Side-chain substitutions in a minibinder against ribosomal protein uS11

The target was bacterial uS11, a protein of the small ribosomal subunit, with the sequence: MGIAYVKATFNNTIVAITDPTGHVIAWSSAGRSGYSGSRKSSAFAATVAAQDAAKAAVALGMRDVEVKLKGPGAGREPAVRGLQSSGLNVTGITDDTPVPHNGCRPRKRRRV

The starting design was a helical minibinder of 92 residues: SYEERMRLLDIMLDAMEYIADLENGRSVDMEDFVDKMYEGIRLAKEPIQMRTLRNLLIQMYEAMSPELREEWGDSVIRAYRKAMRKLRRLLQ

The two are predicted to dock like this:
């Protein structure tokens, strides 16, 4: 059993797979698929990144992963599907995105 | 410890994002990348952790333009050498 970390920003999707103790055993990124532009490319690249990382993990004997999602990017769902399509059983999904835009905190001034 | 392990993972994820940003033509904070690599090397206690850090350093160097290598290439190479020395110690 392992943990799949999916960090999906607006620019990139990173997939890193760890063992239960947190050691990274495989990783890949959407950035490696080259320069192709917007959302559709980001979603496809996220699937490929997840497939690449998952294939390496499966080759090492991994069967089950818990997914931890970080960031708001469009690659979140495509990456999870890529993990599943590569032979990993996704046992759970946790969204760990720190997005404080719903709080009543004072909005900082514009960019400085 | 668990805290150190999670910190090392966060460092690795940040490094991966920097590499991916360079590959997509974006600028990155190279000083922060190098600082994080040294922190990661210090925190790593097992060969698999050091192999990951070594590979991230190689991938960063490969993603850097010639201009960026002139400014930061030596710093990345020095971190790589430090990672290799520690990896050899961990394998003994």
């Amino acid at each position: 059993m392992g943990i799949a970390y999916v960090k999906a920003t607006f620019n990139n999707t990173i997939v890193a797979i760890t063992d239960p103790t947190g050691h990274v055993i495989a990783w890949s990124s959407a950035g490696r698929s080259g320069y192709s532009g917007s959302r559709k490319s980001s979603a496809f690249a996220a699937t490929v990144a997840a497939q690449d990382a998952a294939k390496a993990a499966v080759a090492l004997g991994m069967r089950d992963v818990e997914v931890k999602l970080k960031g708001p990017g469009a690659g979140r769902e495509p990456a999870v599907r890529g993990l599943q399509s590569s032979g990993l059983n996704v046992t759970g999904i946790t969204d760990d995105t720190p997005v404080p835009h719903n709080g009543c905190r004072p909005r900082k001034r514009r960019r400085v | 410890s668990y805290e150190e392990r999670m910190r090392l993972l966060d460092i690795m994820l940040d490094a991966m994002e920097y590499i991916a940003d360079l590959e997509n033509g974006r600028s990155v904070d190279m000083e922060d990348f190098v600082d994080k690599m040294y922190e990661g090397i210090r925190l790593a206690k097992e060969p698999i952790q050091m192999r990951t850090l070594r590979n991230l350093l190689i991938q960063m160097y490969e993603a850097m333009s010639p201009e960026l290598r002139e400014e930061w290439g030596d710093s990345v190479i020095r971190a790589y050498r430090k990672a290799m020395r520690k990896l050899r110690r961990l394998l003994q």

The site lay across the target's strands and adjoining loops. Target residues Ile14, Ala16, Val24 and Trp27 formed a nonpolar patch, accompanied by Tyr5, the basic pair Lys7 and Lys70, and the polar Asn11, Asn12 and His23. The binder met this surface with its first and third helices and two loop residues. All structures and outcomes described here were computed predictions, and binding was never measured.

The first variant was E46S+L56M. In the starting binder, loop residue Glu46 hydrogen-bonded to target His23, and Leu56 of the third helix rested on target Trp27. The pair left predicted binding about where it was, and the start remained the working design. Ser46 only grazed His23, Met56 had no lasting partner, and binder Arg5 and Gln59 also lost contacts. These interactions appeared dispensable, although opposing effects of the two substitutions could not be excluded.

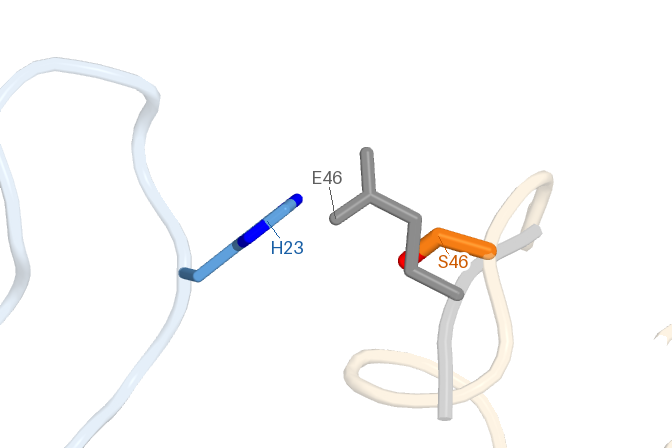
E46S beside target His23, with the old side chain in gray, the new one in orange and target residues in blue. Dashes in these pictures mark polar contacts in a single prediction; the description keeps to bonds found in a majority of the models.

M16Y replaced a methionine of the binder's first helix that lay against target Ile14, Ala16 and Trp27. The change hurt predicted binding severely and was dropped. The binder could no longer be placed on the target with confidence. A rigid, bulky phenol probably did not fit a space that had accommodated a slender, flexible chain.

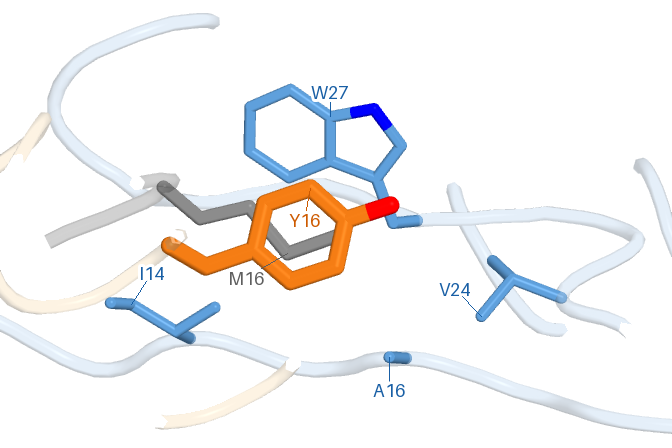
M16Y with target Ile14, Ala16, Val24 and Trp27.

L9I+E23R altered two positions in the first helix, where Leu9 had touched target Tyr5 and Glu23 had lain against target Arg32. Carrying both, the binder was predicted to bind better, and it became the working design. Ile9 kept the Tyr5 contact, while Arg23 only brushed target Trp27 and Ser29. Elsewhere, binder Leu13 gained contact with target Lys70, and binder Glu17 with target Thr9 and Asn12, although some interactions with target His23 and Asn12 disappeared. The helix may have settled differently, but neither substitution could be credited alone.

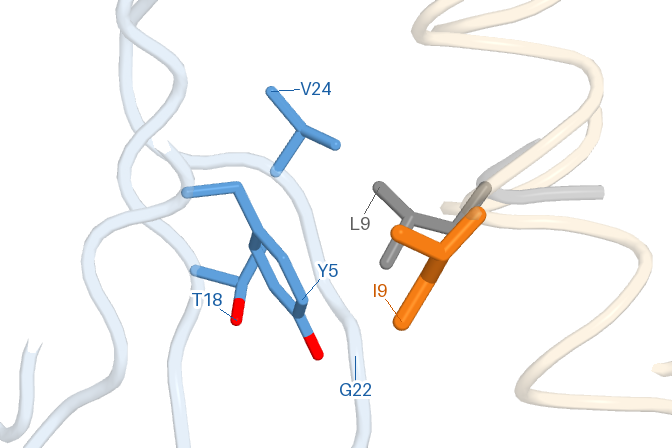
L9I with target Tyr5, Thr18, Gly22 and Val24.

Q59V removed a third-helix glutamine that made only glancing contact with target Trp27. This substitution had a neutral influence on modelled binding, and Gln59 was retained. Valine made no persistent contact with the target, suggesting that the position contributed little in this design.

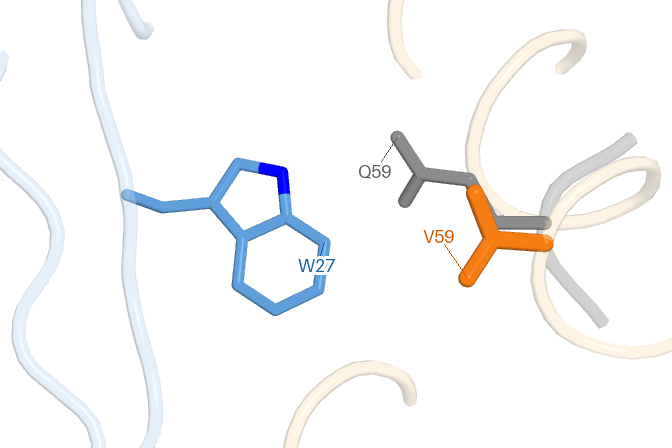
Q59V beside target Trp27.

D21L replaced a first-helix aspartate that hydrogen-bonded to target Asn12. The substitution impaired predicted binding and was not kept. Leu21 scarcely reached Asn12, and binder Glu17 and Arg26 lost their packing against target Asn12 and Asn11, respectively. A new hydrogen bond from binder Asn24 to the backbone of target Gly31 apparently did not compensate. Leucine's side chain cannot form hydrogen bonds, which probably made it a poor match for this polar edge.

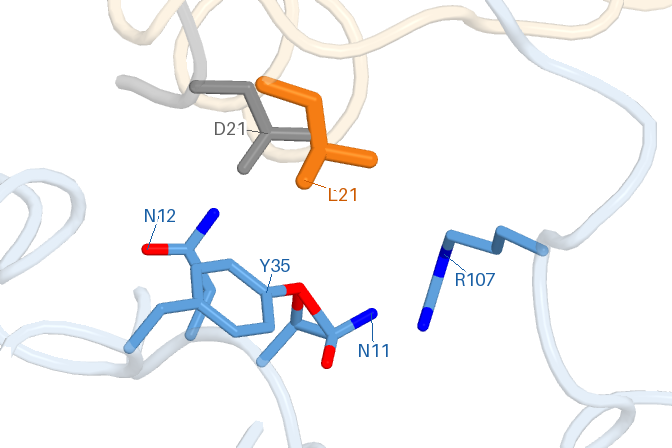
D21L with target Asn11, Asn12, Tyr35 and Arg107.

D10Q removed the charge from a first-helix residue that formed a salt bridge with target Lys70. The change hurt computed binding greatly, so Asp10 stayed. Gln10 made only marginal contact with target Lys7 and Lys70. An amide can accept a hydrogen bond from lysine but cannot balance its charge, and the lost ion pair was the likely cause.

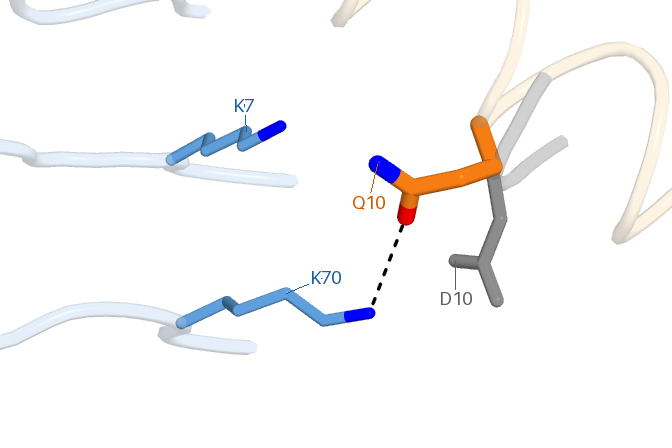
D10Q with target Lys7 and Lys70.

E17A shortened another acidic residue of the same helix. Glu17 had formed a salt bridge with target Lys7, hydrogen-bonded to target Thr9 and lain against target Asn12 and Ile14. With alanine, the binder was expected to bind much like the working design, which stayed unchanged. Ala17 offered only a backbone hydrogen bond to Asn12. The contacts did not explain this tolerance, though binder Asp14, also paired with Lys7, may have made the glutamate's charge redundant.

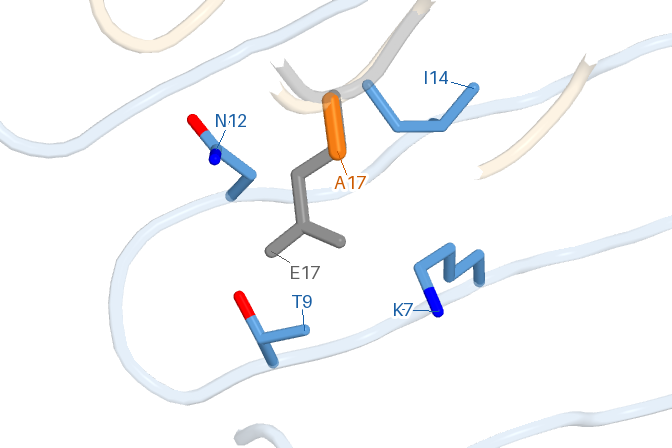
E17A with target Lys7, Thr9, Asn12 and Ile14.

R23P fell near the end of the first helix, where the arginine lightly touched target Trp27 and Ser29. Proline here disfavored predicted binding and was set aside. It just reached target Gly31. Binder Glu17 lost its contacts with target Thr9 and Asn12, and binder Asn24 left Gly31, while contacts appeared at target Gly22 and His23. Lacking a backbone amide hydrogen, proline may have distorted the helix end and shifted the binder.

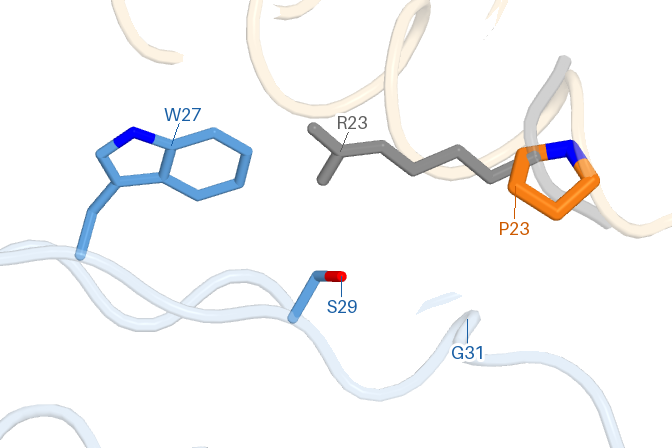
R23P with target Trp27, Ser29 and Gly31.

R23K+R26Q changed the same lightly engaged arginine together with Arg26, a binder loop residue resting on target Asn11. The combination impaired modelled binding, and both arginines were kept. Lys23 found no stable partner, Gln26 only skimmed Asn11, and binder Glu17 again lost its hold on target Thr9 and Asn12. Arginine's reach may have helped to seat this end of the binder, but the loss could not be assigned to either position.

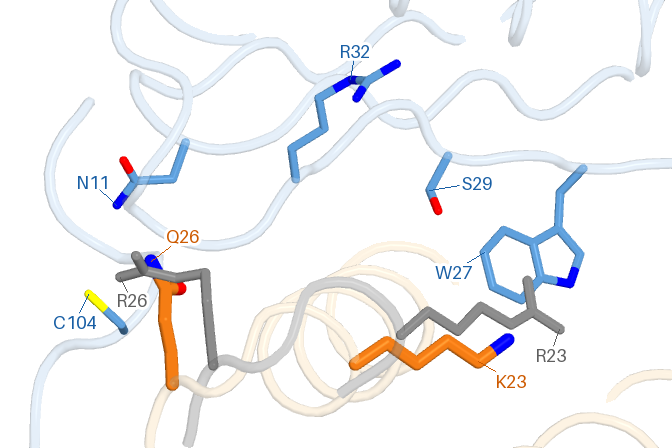
R23K+R26Q with target Asn11, Trp27, Ser29 and Arg32.

L56R placed a charged residue where the third-helix leucine had leaned on target Trp27. The change hurt predicted binding badly and was discarded. No reliable arrangement of the complex emerged. Since methionine had been tolerated here in E46S+L56M without a lasting contact, the likelier problem was a long, charged side chain in nonpolar surroundings, more than the absence of leucine.

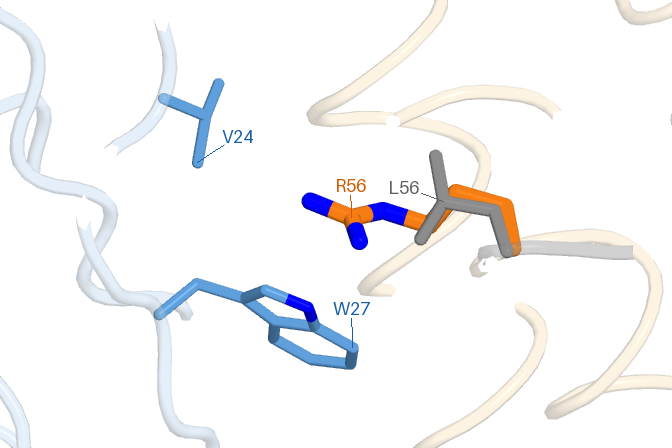
L56R laid onto the earlier design's pose, with target Val24 and Trp27.

M6W+L13Y enlarged two first-helix residues. Met6 had only grazed target Tyr5, whereas Leu13 sat against both Tyr5 and target Lys70. Carrying the two aromatics, the binder was predicted to bind far worse, and neither was adopted. Its position on the target was too uncertain for new contacts to be read. Crowding between helix and strands was plausible, from either ring or both.

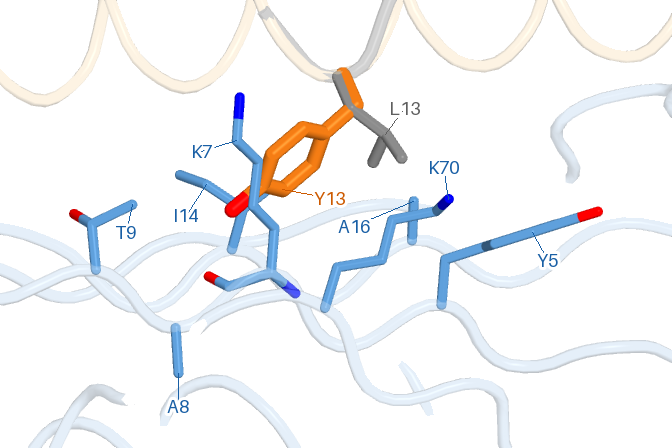
L13Y laid onto the earlier design's pose, with target residues including Tyr5, Lys7, Ile14 and Lys70.

M12Y replaced a first-helix methionine that made slight contact with target Val24. Tyrosine at this position favored predicted binding and entered the working design. Tyr12 packed against Val24 more fully than methionine had. Its broad ring probably covered nonpolar surface at a spot with room to spare.

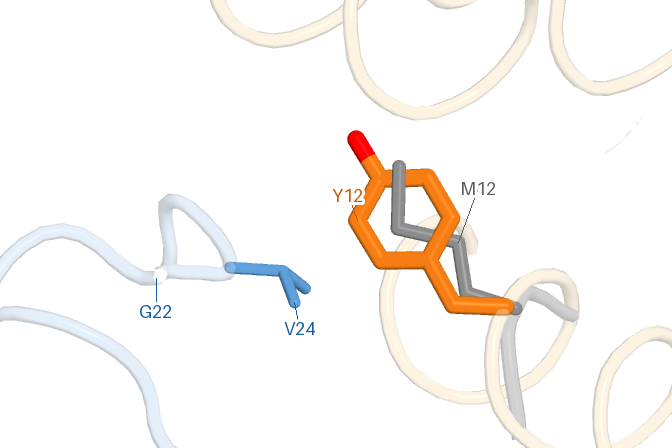
M12Y with target Gly22 and Val24.

R26S+I48S shortened two binder side chains. Arg26 by now lay on target Asn11 and hydrogen-bonded to target Asn12 and the backbone of target Asn11 and Arg32, while Ile48 of the third helix touched target His23. The pair did not appreciably move computed binding and was not carried forward. Ser48 still met His23, but Ser26 had no steady partner, and binder Glu17 lost its packing on Asn12. The arginine's hydrogen bonds may have offered little advantage over bonds to water.

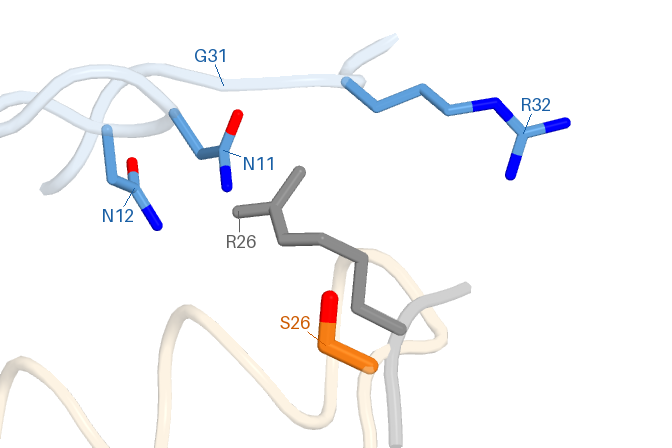
R26S with target Asn11, Asn12, Gly31 and Arg32.

M16L exchanged binder Met16, then in contact with target Ile14, Ala16, Val24 and Trp27, for a residue of similar size. The change hurt predicted binding sharply, and methionine stayed. Leu16 kept Ile14 and Trp27 but missed Ala16 and Val24, and binder Asn24 and Leu56 parted from target Gly31 and Trp27, respectively. Together with M16Y, this suggested that the patch required methionine's long, unbranched shape as well as its nonpolar character.

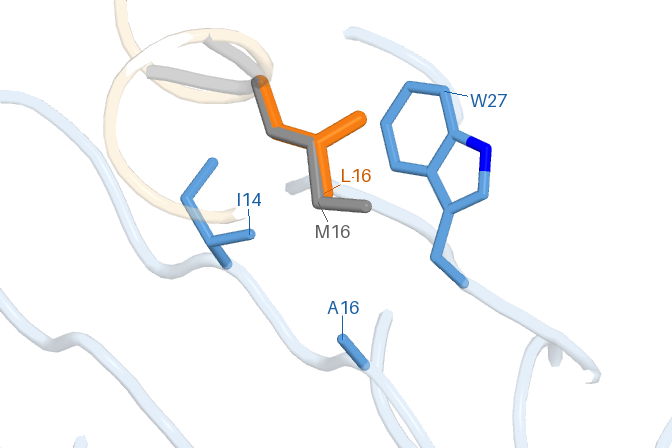
M16L, with the old binder laid onto the new pose, beside target Ile14, Ala16 and Trp27.

M6W+L13Q again replaced binder Met6, at the fringe of target Tyr5, this time with a polar substitute for Leu13, which lay on target Tyr5 and Lys70. With this pair, the binder was expected to bind far worse, and the working design stood. No dependable bound position was found. The tryptophan shared with M6W+L13Y could have explained both results, but so could the loss of Leu13, since neither change was examined alone.

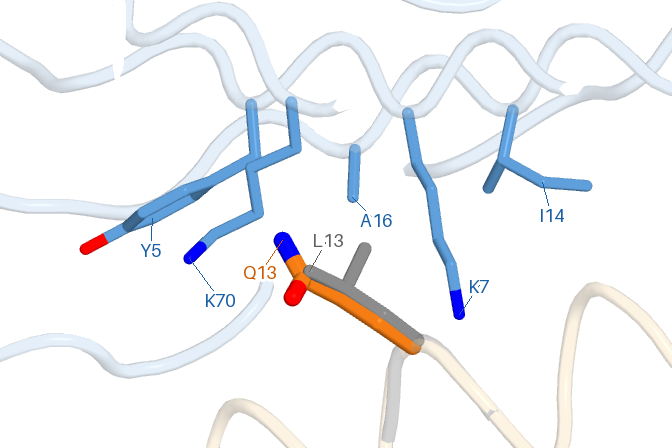
L13Q laid onto the earlier design's pose, with target Tyr5, Lys7, Ile14, Ala16 and Lys70.

E46D shortened by one methylene the binder loop residue that hydrogen-bonded to target His23. Aspartate here favored modelled binding and was kept. Asp46 preserved the hydrogen bond and also packed against the histidine. Because serine had made little difference in E46S+L56M, glutamate's bond was perhaps worth little, whereas the shorter acid may have held His23 more closely with less flexibility to lose.

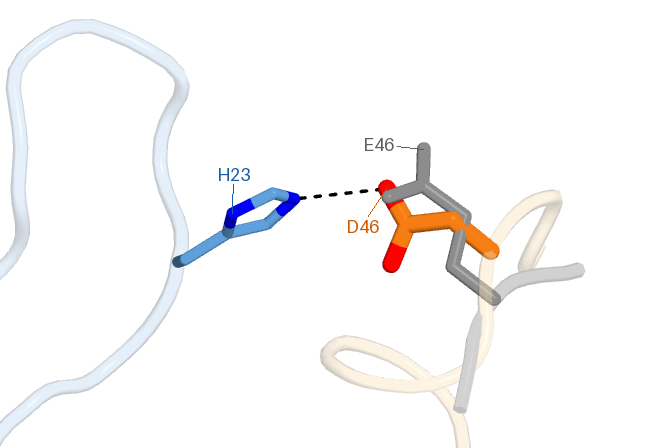
E46D beside target His23.

The best design overall carried L9I+M12Y+E23R+E46D, had a confidently modelled interface and was predicted to bind far better than the start. Its sequence was: SYEERMRLIDIYLDAMEYIADLRNGRSVDMEDFVDKMYEGIRLAKDPIQMRTLRNLLIQMYEAMSPELREEWGDSVIRAYRKAMRKLRRLLQ

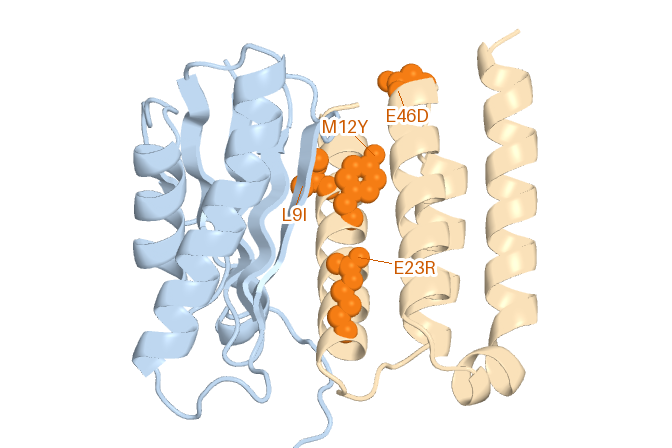
The whole final complex, with the target in pale blue, the binder in pale orange and side chains that differ from the start as orange spheres.

Against this target, the predictions favored an interface carried mainly by the binder's first helix. Its clearest needs were a flexible methionine at position 16, spanning target Ile14, Ala16, Val24 and Trp27, and an acid at position 10, paired with target Lys70. They also favored tyrosine at binder position 12 over target Val24, a hydrogen-bonding aspartate at 21 beside target Asn12, and a short acid at 46 against target His23. Binder Ile9 and Arg23 were favored as a pair, as was keeping Met6 and Leu13, and position 56 suited an uncharged, nonpolar residue near target Trp27.

Binder positions 17 and 59, and 26 and 48 together, tolerated smaller side chains, so a residue's many contacts did not necessarily make it important. The changes to avoid, by the same predictions, were a ring or a branch at 16, loss of charge at 10, leucine at 21, proline at 23, arginine at 56, the R23K+R26Q pair, and tryptophan at 6 combined with replacement of Leu13.